Substitutions in a nanobody directed at a MarR family regulator

The target was a DNA-binding MarR family transcriptional regulator from Catenuloplanes.

Target sequence: MASDRDPDVAAAVDAAADGLLTAFDDDLPQPLSASQLRAVLALESLPGGVNLRGLADRLGVVLSSASRLSDRLVAAGLLDRRQSDADRREVLVRLSPSGRRFLAEMRARRRERLARVLARMTPDDRAALRRGLEAFREAAD

Starting nanobody, numbered sequentially rather than by an antibody scheme: QVQLVESGGGLVQPGRSLRLSCAASGYTFGIIYMAWYRQAPGKQRELVASILGEVFTNYADSVKGRFTISRDNGKNTVYLQMNSLKPEDTAVYYCNVNFSSYWGQGTQVTVSS

Backbone model:
């Protein structure tokens, strides 16, 4: 009896996620694969960058996978490489200045689309959504 | 100020080819993502082709095998080679870079039998 509401909430979250994916398909495509997006988001929070071991650890993948992924993202211009100031034998990967700007513009366009949906909600419902999403992110860590 | 200038449109017969160009100016950073959209009268703007960096291309199903997106290395120019044009390709074509909110006037492509 008490658990019946948990399955209903999970179904609602699943449907909302599908609706978001659908809302962006035709005129605001997702240009990054899931693994590419995870990598750039991880590096967005690390402005100084990390070595490949650090990237692999954060993504939960083996070193060779992190290396191939970083090579592809460097080729696309989203990442660059530099020598560590602290250890010149160490190579760091980081978001390039162009990659950082690209993500900011992509986020701005997505937020414009989300704002249209949010404007149709009451202020109380928007506040509840924010609280729920913040709690969800913390629980998912 | 960001500006996008599309060119290369025109009136052509079915089965012919056109090559569209888009020059982007006013950017102070690198352009990573470039795309072509089109909008027919009374319809929503739709993605036609995109290129991420110089490597990852994507195409609408209706144009695969007929259209090719490309860009100049080190330049802020994107191209759309349109082969085997059909009447349903008739639209105003727009380019976009880095998901910018800026849009140019577009270039008209008309394919008429």
């Amino acid at each position: 009896m008490a658990s019946d509401r948990d399955p209903d909430v999970a179904a609602a979250v699943d449907a909302a996620a599908d609706g978001l994916l659908t809302a962006f398909d035709d005129d605001l495509p997702q240009p990054l694969s899931a693994s590419q997006l995870r990598a750039v988001l991880a590096l967005e929070s690390l402005p100084g960058g990390v070595n490949l071991r650090g990237l692999a650890d954060r993504l939960g993948v083996v070193l060779s996978s992190a290396s191939r992924l970083s090579d592809r993202l460097v080729a696309a211009g989203l990442l660059d490489r530099r020598q560590s100031d602290a250890d010149r034998r160490e190579v760091l990967v980081r978001l390039s200045p162009s990659g950082r700007r690209f993500l900011a513009e992509m986020r701005a366009r997505r937020r414009e689309r989300l704002a249209r949906v949010l404007a149709r909600m009451t202020p109380d419902d928007r506040a509840a959504l924010r609280r729920g999403l913040e709690a969800f992110r913390e629980a998912a860590d | 100020q960001v500006q996008l200038v599309e060119s290369g449109g025109g009136l052509v017969q079915p089965g012919r080819s056109l090559r569209l160009s888009c020059a982007a100016s006013g950017y102070t950073f690198g352009i990573i993502y470039m795309a072509w959209y089109r909008q027919a009268p009374g319809k929503q703007r739709e993605l036609v082709a995109s290129i991420l960096g110089e490597v990852f291309t994507n195409y609408a199903d209706s144009v695969k095998g007929r259209f090719t997106i490309s860009r100049d290395n080190g330049k802020n120019t994107v191209y759309l080679q349109m082969n085997s044009l059909k009447p349903e390709d008739t639209a105003v074509y727009y380019c976009n870079v880095n998901f910018s909110s800026y849009w140019g006037q577009g270039t008209q492509v008309t394919v008429s039998s």

All structures and binding outcomes described here came from prediction, and none was measured.

The first trial, F56->T in CDR2, ranked lower than the starting design, which remained the parent sequence, the best design so far. The binder's F56 had rested against R72 and A76 on a target helix. The variant could not be placed reliably, but a small, polar threonine would probably cover less of that surface than a phenyl ring.

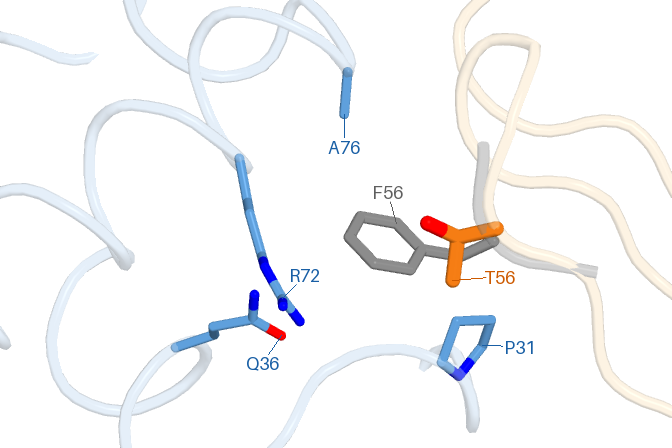
F56->T near target P31, Q36, R72 and A76, with the old side chain in gray, the new one in orange and the target's residues in blue. These views use one predicted model apiece and draw its polar contacts as dashes; only those that persist from model to model count as bonds in the text.

With L52->F, also in CDR2, predicted binding was much weaker. The leucine had only grazed target P31, L32, A76 and F102, and the variant had no dependable position on the target. Light contact need not mean spare room, and this nonpolar recess may have been too tight for a rigid ring.

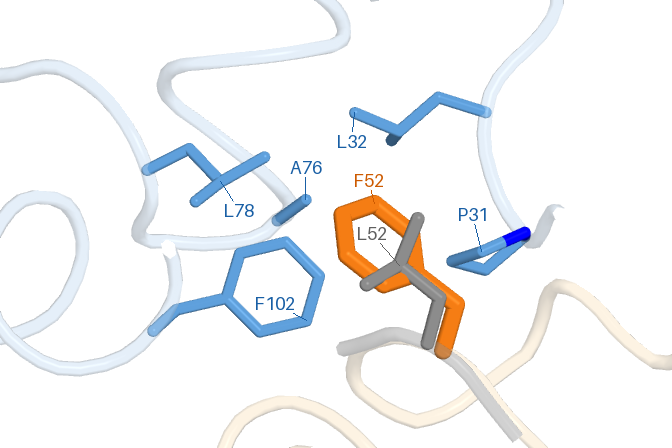
L52->F among target P31, L32, A76, L78 and F102.

The CDR1 substitution Y33->E was strongly disfavored by the calculation. The tyrosine had lain against target P31 and F102, both natural partners for an aromatic ring. Glutamate's contacts were uncertain, but it would remove that ring and bring a charge to a hydrophobic patch, a likely reason for the loss.

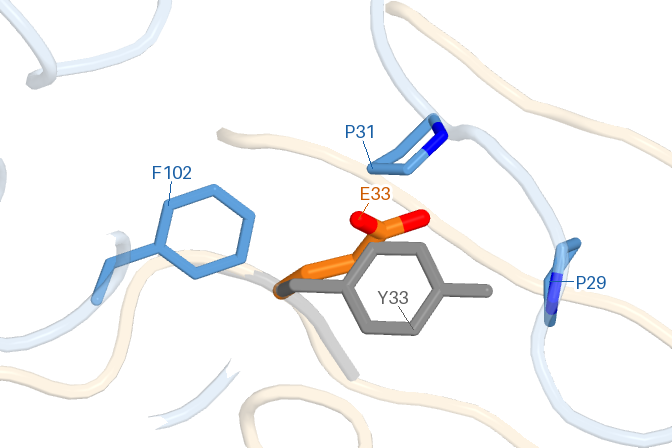
Y33->E laid onto the earlier design's pose, beside target P29, P31 and F102.

G53->D in CDR2 was predicted to bind far worse. The glycine had just reached target A76, and no reliable arrangement emerged for the variant. An aspartate might crowd the neighboring target helix, or the loop might need a backbone shape that glycine adopts more easily.

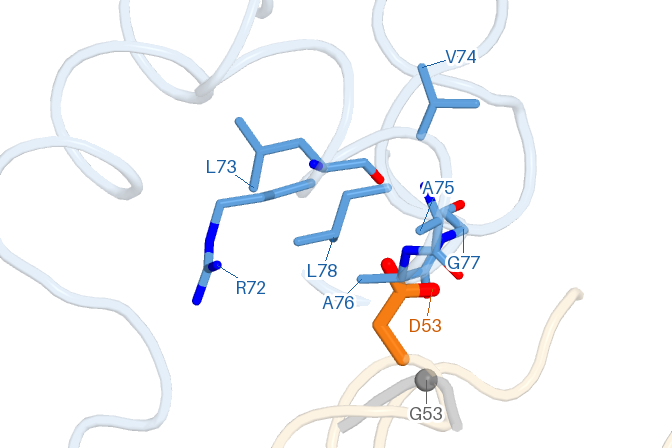
G53->D laid onto the earlier design's pose, alongside target R72 through L78.

The next trial combined N98->K + S100->W in CDR3 and ranked lower. In the parent sequence, N98 had leaned on target F102, while S100 made only glancing contact with target R109. Both replacements added bulk, but their positions were unresolved and the trial could not apportion the loss between them.

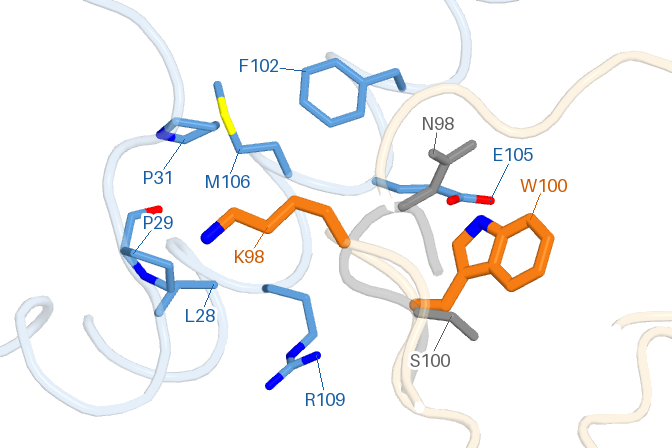
N98->K + S100->W laid onto the earlier design's pose, with target residues including F102, E105, M106 and R109.

Y33->F in CDR1 was expected to hurt considerably, and the starting design stayed the parent sequence. Phenylalanine kept the ring that had met target P31 and F102, yet the complex could not be modelled with confidence. Together with the glutamate result, this suggested a need for tyrosine itself. No hydrogen bond to the target had been assigned to its hydroxyl, so the contacts did not explain the preference.

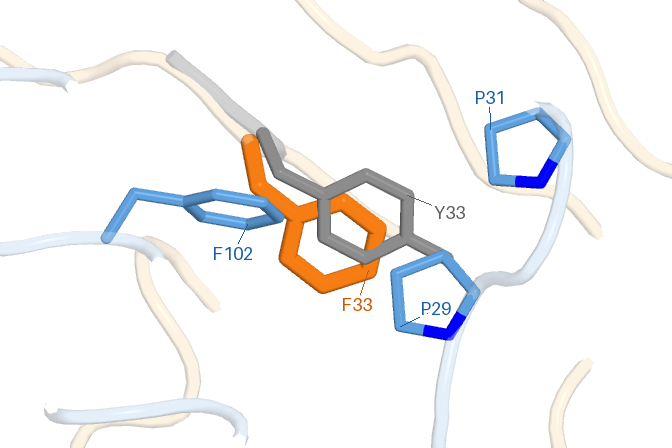
Y33->F beside target P29, P31 and F102.

F99->W in CDR3 was predicted to bind better, and the variant became the parent sequence. Phenylalanine had contacted target L28, P31, F102, M106 and R109, with a backbone hydrogen bond to R109. Tryptophan lay along the target loop from L28 to P31, still touched M106, and hydrogen-bonded to the backbone of L28 and P29. Its indole offers an NH donor as well as a broad nonpolar face, which plausibly suited a loop with available carbonyls.

The binder's CDR1 contacts shifted too. F29 left target R101, the G26 backbone hydrogen-bonded to that arginine, and Y27 settled against it while forming a hydrogen bond to target E105.

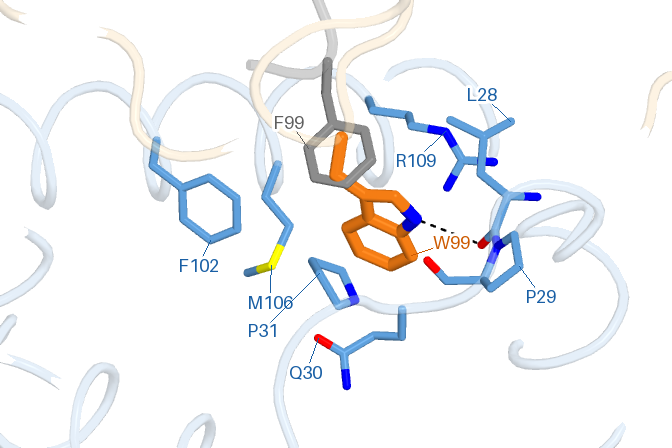
F99->W with target L28 through P31, F102, M106 and R109.

Against this new parent sequence, F56->W + S100->N ranked far lower. F56 in CDR2 had covered target R72, A75 and A76, and S100 in CDR3 had sat against target E105. The variant's binding geometry was uncertain. The larger ring may have fitted poorly on the helix, but neither substitution was tested alone.

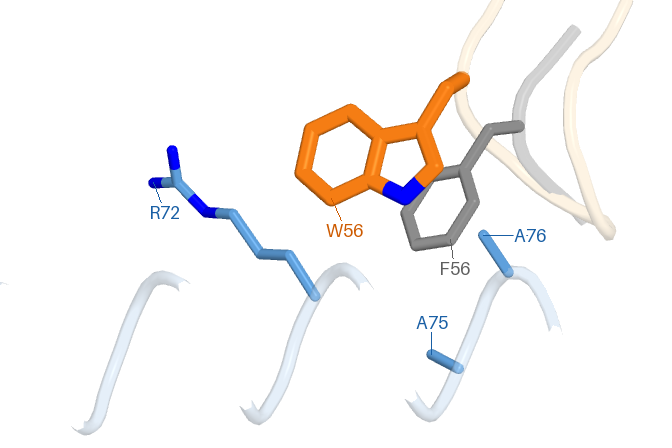
F56->W near target R72, A75 and A76.

Predicted binding was weaker with E54->N in CDR2. Neither side chain had a lasting contact with the target, so local contacts did not account for the result. Elsewhere, the binder's G26 and Y27 lost their interactions with target R101 and E105, while its F29 met target R101 and its V55 met target A75. Removing the negative charge may have acted indirectly.

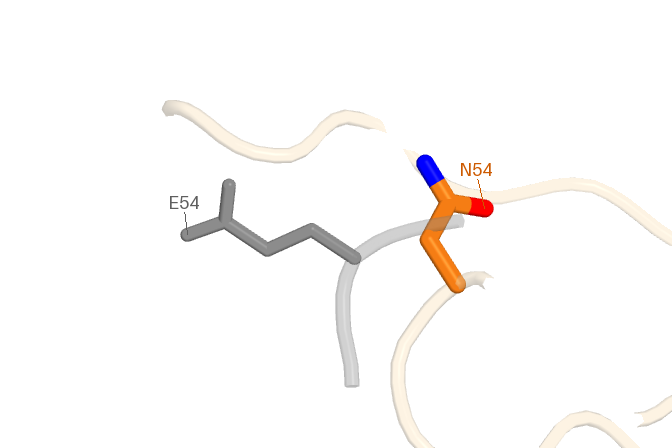
E54->N, with no target residue close enough to be drawn.

The calculation disfavored W99->I in CDR3. Isoleucine reached target L28, P31, F102, M106 and R109 and made a backbone hydrogen bond to R109, much as phenylalanine had, but the hydrogen bonds to the target loop were gone. The binder's G26 and Y27 also lost their contacts, as F29 returned to target R101 and L52 met target L78. Hydrophobic contact alone apparently did not replace the indole in this parent sequence.

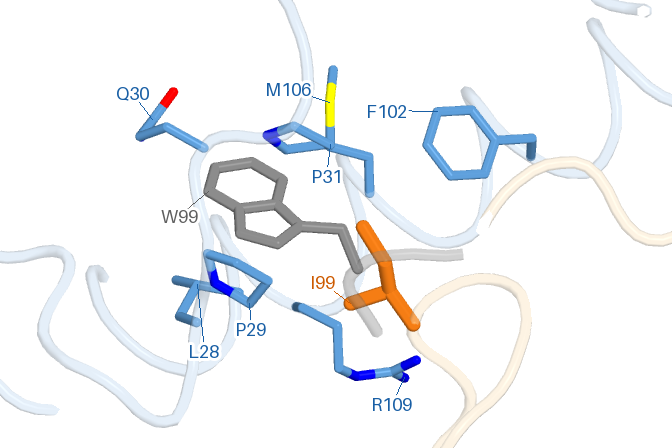
W99->I with target L28 through P31, F102, M106 and R109.

W99->G ranked far below the parent sequence. Glycine gave up the side-chain contacts with the target loop and M106, making only a backbone hydrogen bond to target R109. CDR1 again exchanged its G26 and Y27 interactions for contact between F29 and target R101. At this stage the interface seemed to depend heavily on a large side chain at position 99.

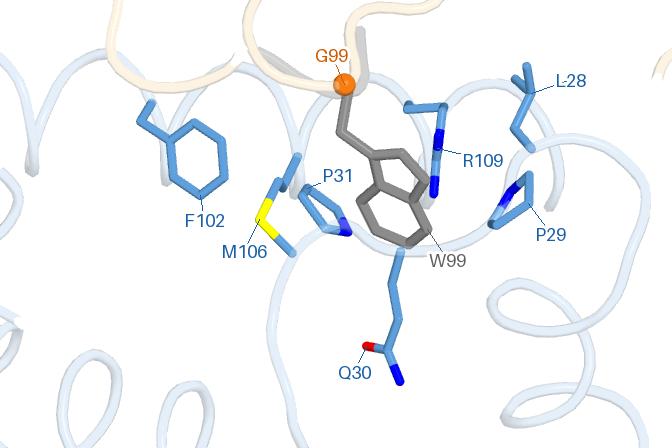
W99->G with target L28 through P31, F102, M106 and R109.

I32->V in CDR1 was expected to help and was carried forward. Valine touched the same target residues as isoleucine, namely G77, L78, S98 and F102, so the contacts offered no direct explanation. Being one carbon smaller while still branched and nonpolar, it may have fitted more comfortably between the target's loop and helix.

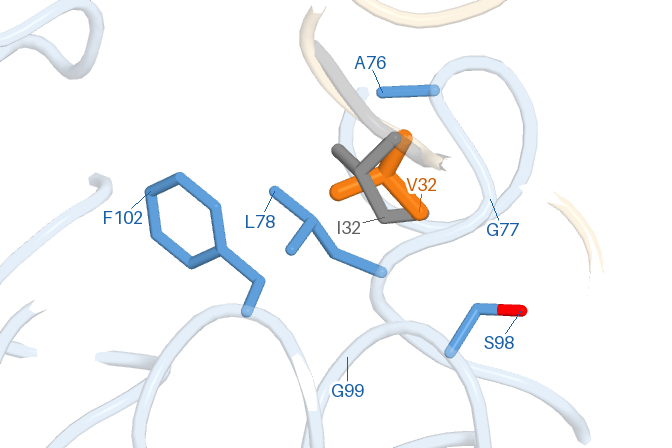
I32->V among target A76, G77, L78, S98, G99 and F102.

The pair V32->A + N98->T was predicted to bind much worse. V32 in CDR1 had nestled against target G77, L78, S98 and F102, while N98 in CDR3 had contacted target F102 and E105 and hydrogen-bonded to the latter. The variant could not be positioned reliably. Alanine may have left a gap and threonine may have missed the hydrogen bond, but their effects were not separable.

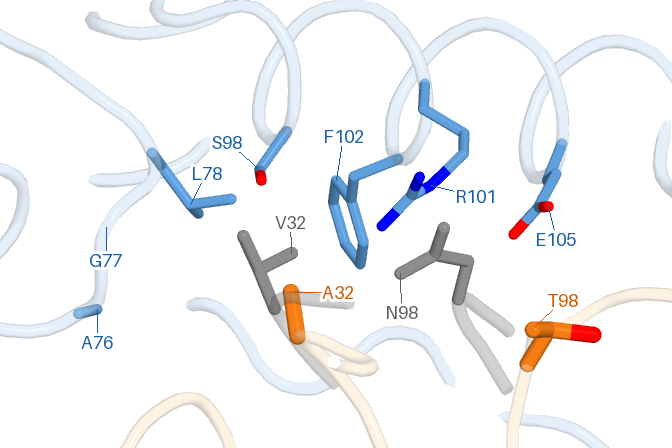
V32->A + N98->T with target residues including G77, L78, S98, F102 and E105.

The reversion W99->F in CDR3 ranked far lower. Tryptophan had by now spanned target L28 through P31, M106, R109 and R110, with its hydrogen bonds to the loop backbone intact. A phenyl ring cannot donate such bonds, which may have contributed. Yet phenylalanine had given a defined complex in the starting design and gave none here, suggesting that its effect depended on the surrounding sequence.

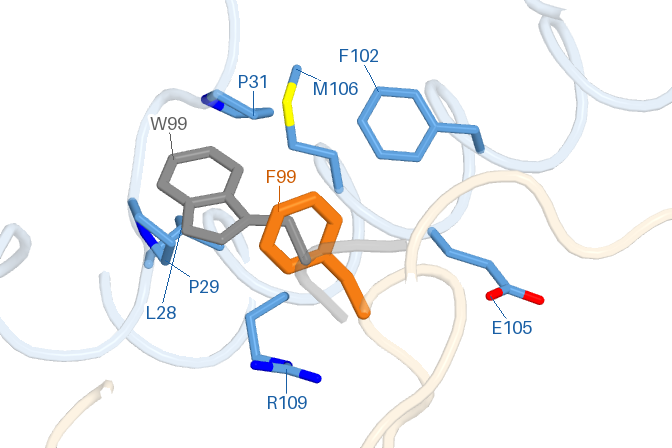
W99->F with target L28, P29, P31, F102, E105, M106 and R109.

G30->P + S101->I was favored by the calculation, and both substitutions entered the parent sequence. In CDR1, proline preserved the backbone hydrogen bond that glycine had made to target S98. In CDR3, serine's hydrogen bond to target E112 gave way to contact between isoleucine and target R109. Proline may have stiffened its loop in a useful shape, and isoleucine may have covered the aliphatic part of the arginine, but neither could be credited alone.

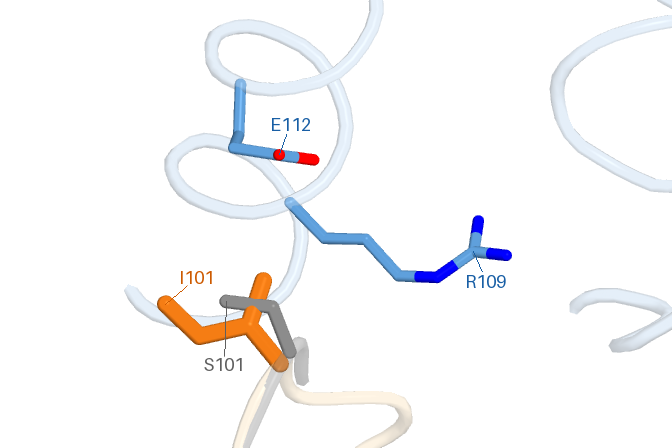
S101->I near target R109 and E112.

In this background, W99->G left predicted binding about the same, and the parent sequence kept tryptophan. Glycine lost the hydrogen bonds and broad contact with the target loop and merely brushed target L28, E105 and R109, while the binder's framework L47 gained contact with target P29. The contacts did not explain why a previously costly substitution was now tolerated. Perhaps V32, P30 and I101, acquired in the meantime, had made the binder less reliant on position 99.

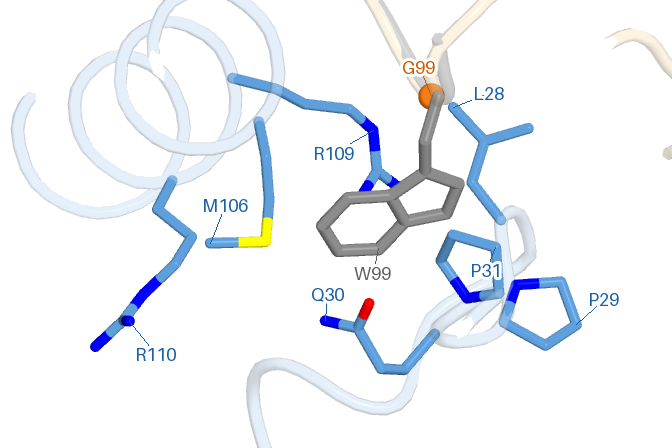
W99->G with target L28 through P31, M106, R109 and R110.

Predicted binding was far weaker for Y27->K + W99->Y. Y27 in CDR1 had lain against target R101 and E105 and hydrogen-bonded to E105, while W99 in CDR3 had bonded to the backbone of target L28 and P29. Neither new side chain could be located with confidence. Lysine would remove a ring and put a positive charge near the arginine, and tyrosine would place its donor differently from an indole. Either or both could have been responsible.

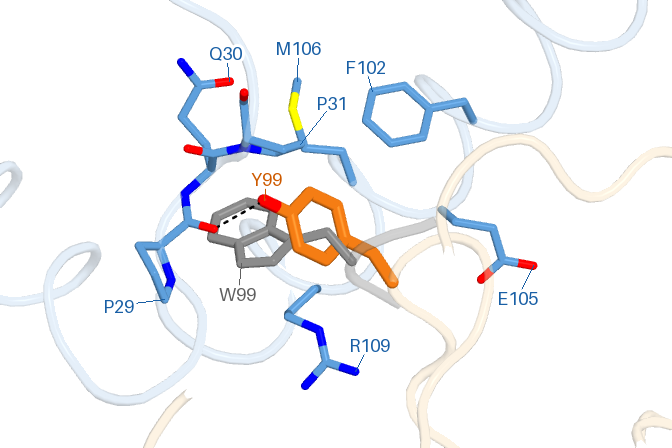
W99->Y with target P29, Q30, P31, F102, E105, M106 and R109.

N98->K in CDR3, this time alone, was strongly disfavored by the calculation. Asparagine had fitted against target F102 and E105, hydrogen-bonding to the glutamate, and the variant yielded no trustworthy complex. Although lysine could in principle pair with that glutamate, the site may have required a compact, neutral amide. That reading also fitted the lower ranking of both earlier pairs that replaced N98.

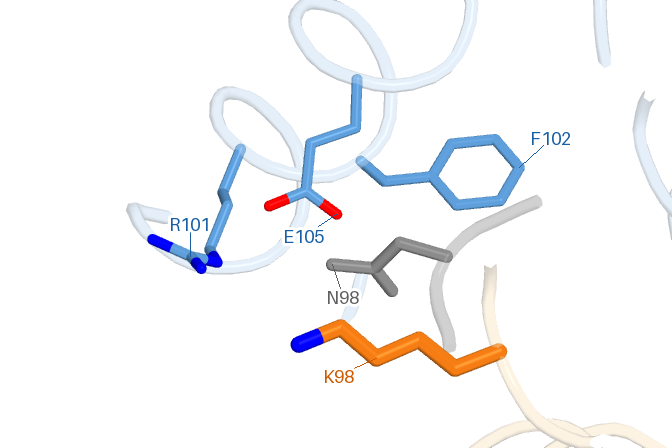
N98->K near target R101, F102 and E105.

The best design overall carried G30->P + I32->V + F99->W + S101->I. It ranked far higher than the starting nanobody, and its interface was predicted with moderate confidence.

Final sequence: QVQLVESGGGLVQPGRSLRLSCAASGYTFPIVYMAWYRQAPGKQRELVASILGEVFTNYADSVKGRFTISRDNGKNTVYLQMNSLKPEDTAVYYCNVNWSIYWGQGTQVTVSS

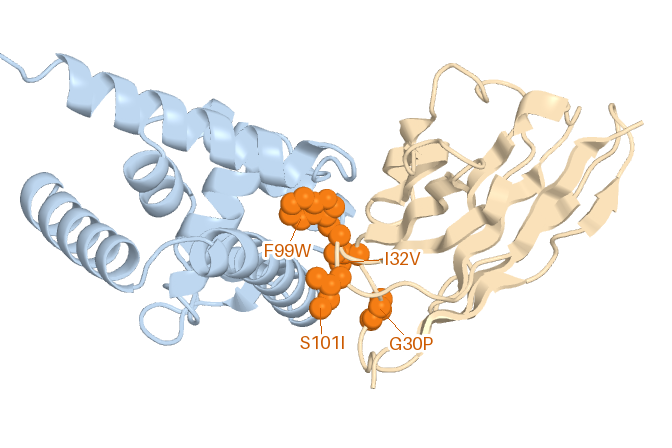
The whole final complex, with the target in pale blue, the binder in pale orange and the side chains that differ from the start as orange spheres.

The predictions favored a binder that covered the nonpolar surface around target P31, L78 and F102 with closely sized side chains and placed hydrogen bonds around it. In CDR1, that meant tyrosine at 33 and valine rather than isoleucine at 32, with Y27 reaching target R101 and E105. In CDR2, it meant leucine at 52, glycine at 53 and phenylalanine at 56 near target A76, along with glutamate at 54 despite its lack of steady contact. In CDR3, it meant asparagine at 98 beside target E105 and tryptophan at 99 bonded to the backbone of target L28 and P29. Proline at 30 and isoleucine at 101 were favored as a pair, and in the design that carried them, glycine at 99 ranked about level with tryptophan.

The predictions argued against introducing charge at binder positions 33, 53 and 98, enlarging 52 to a ring, or shrinking 56 to a small polar residue. They also disfavored the seemingly conservative phenylalanine in place of Y33 or W99, so on this surface one aromatic side chain could not be assumed to stand in for another.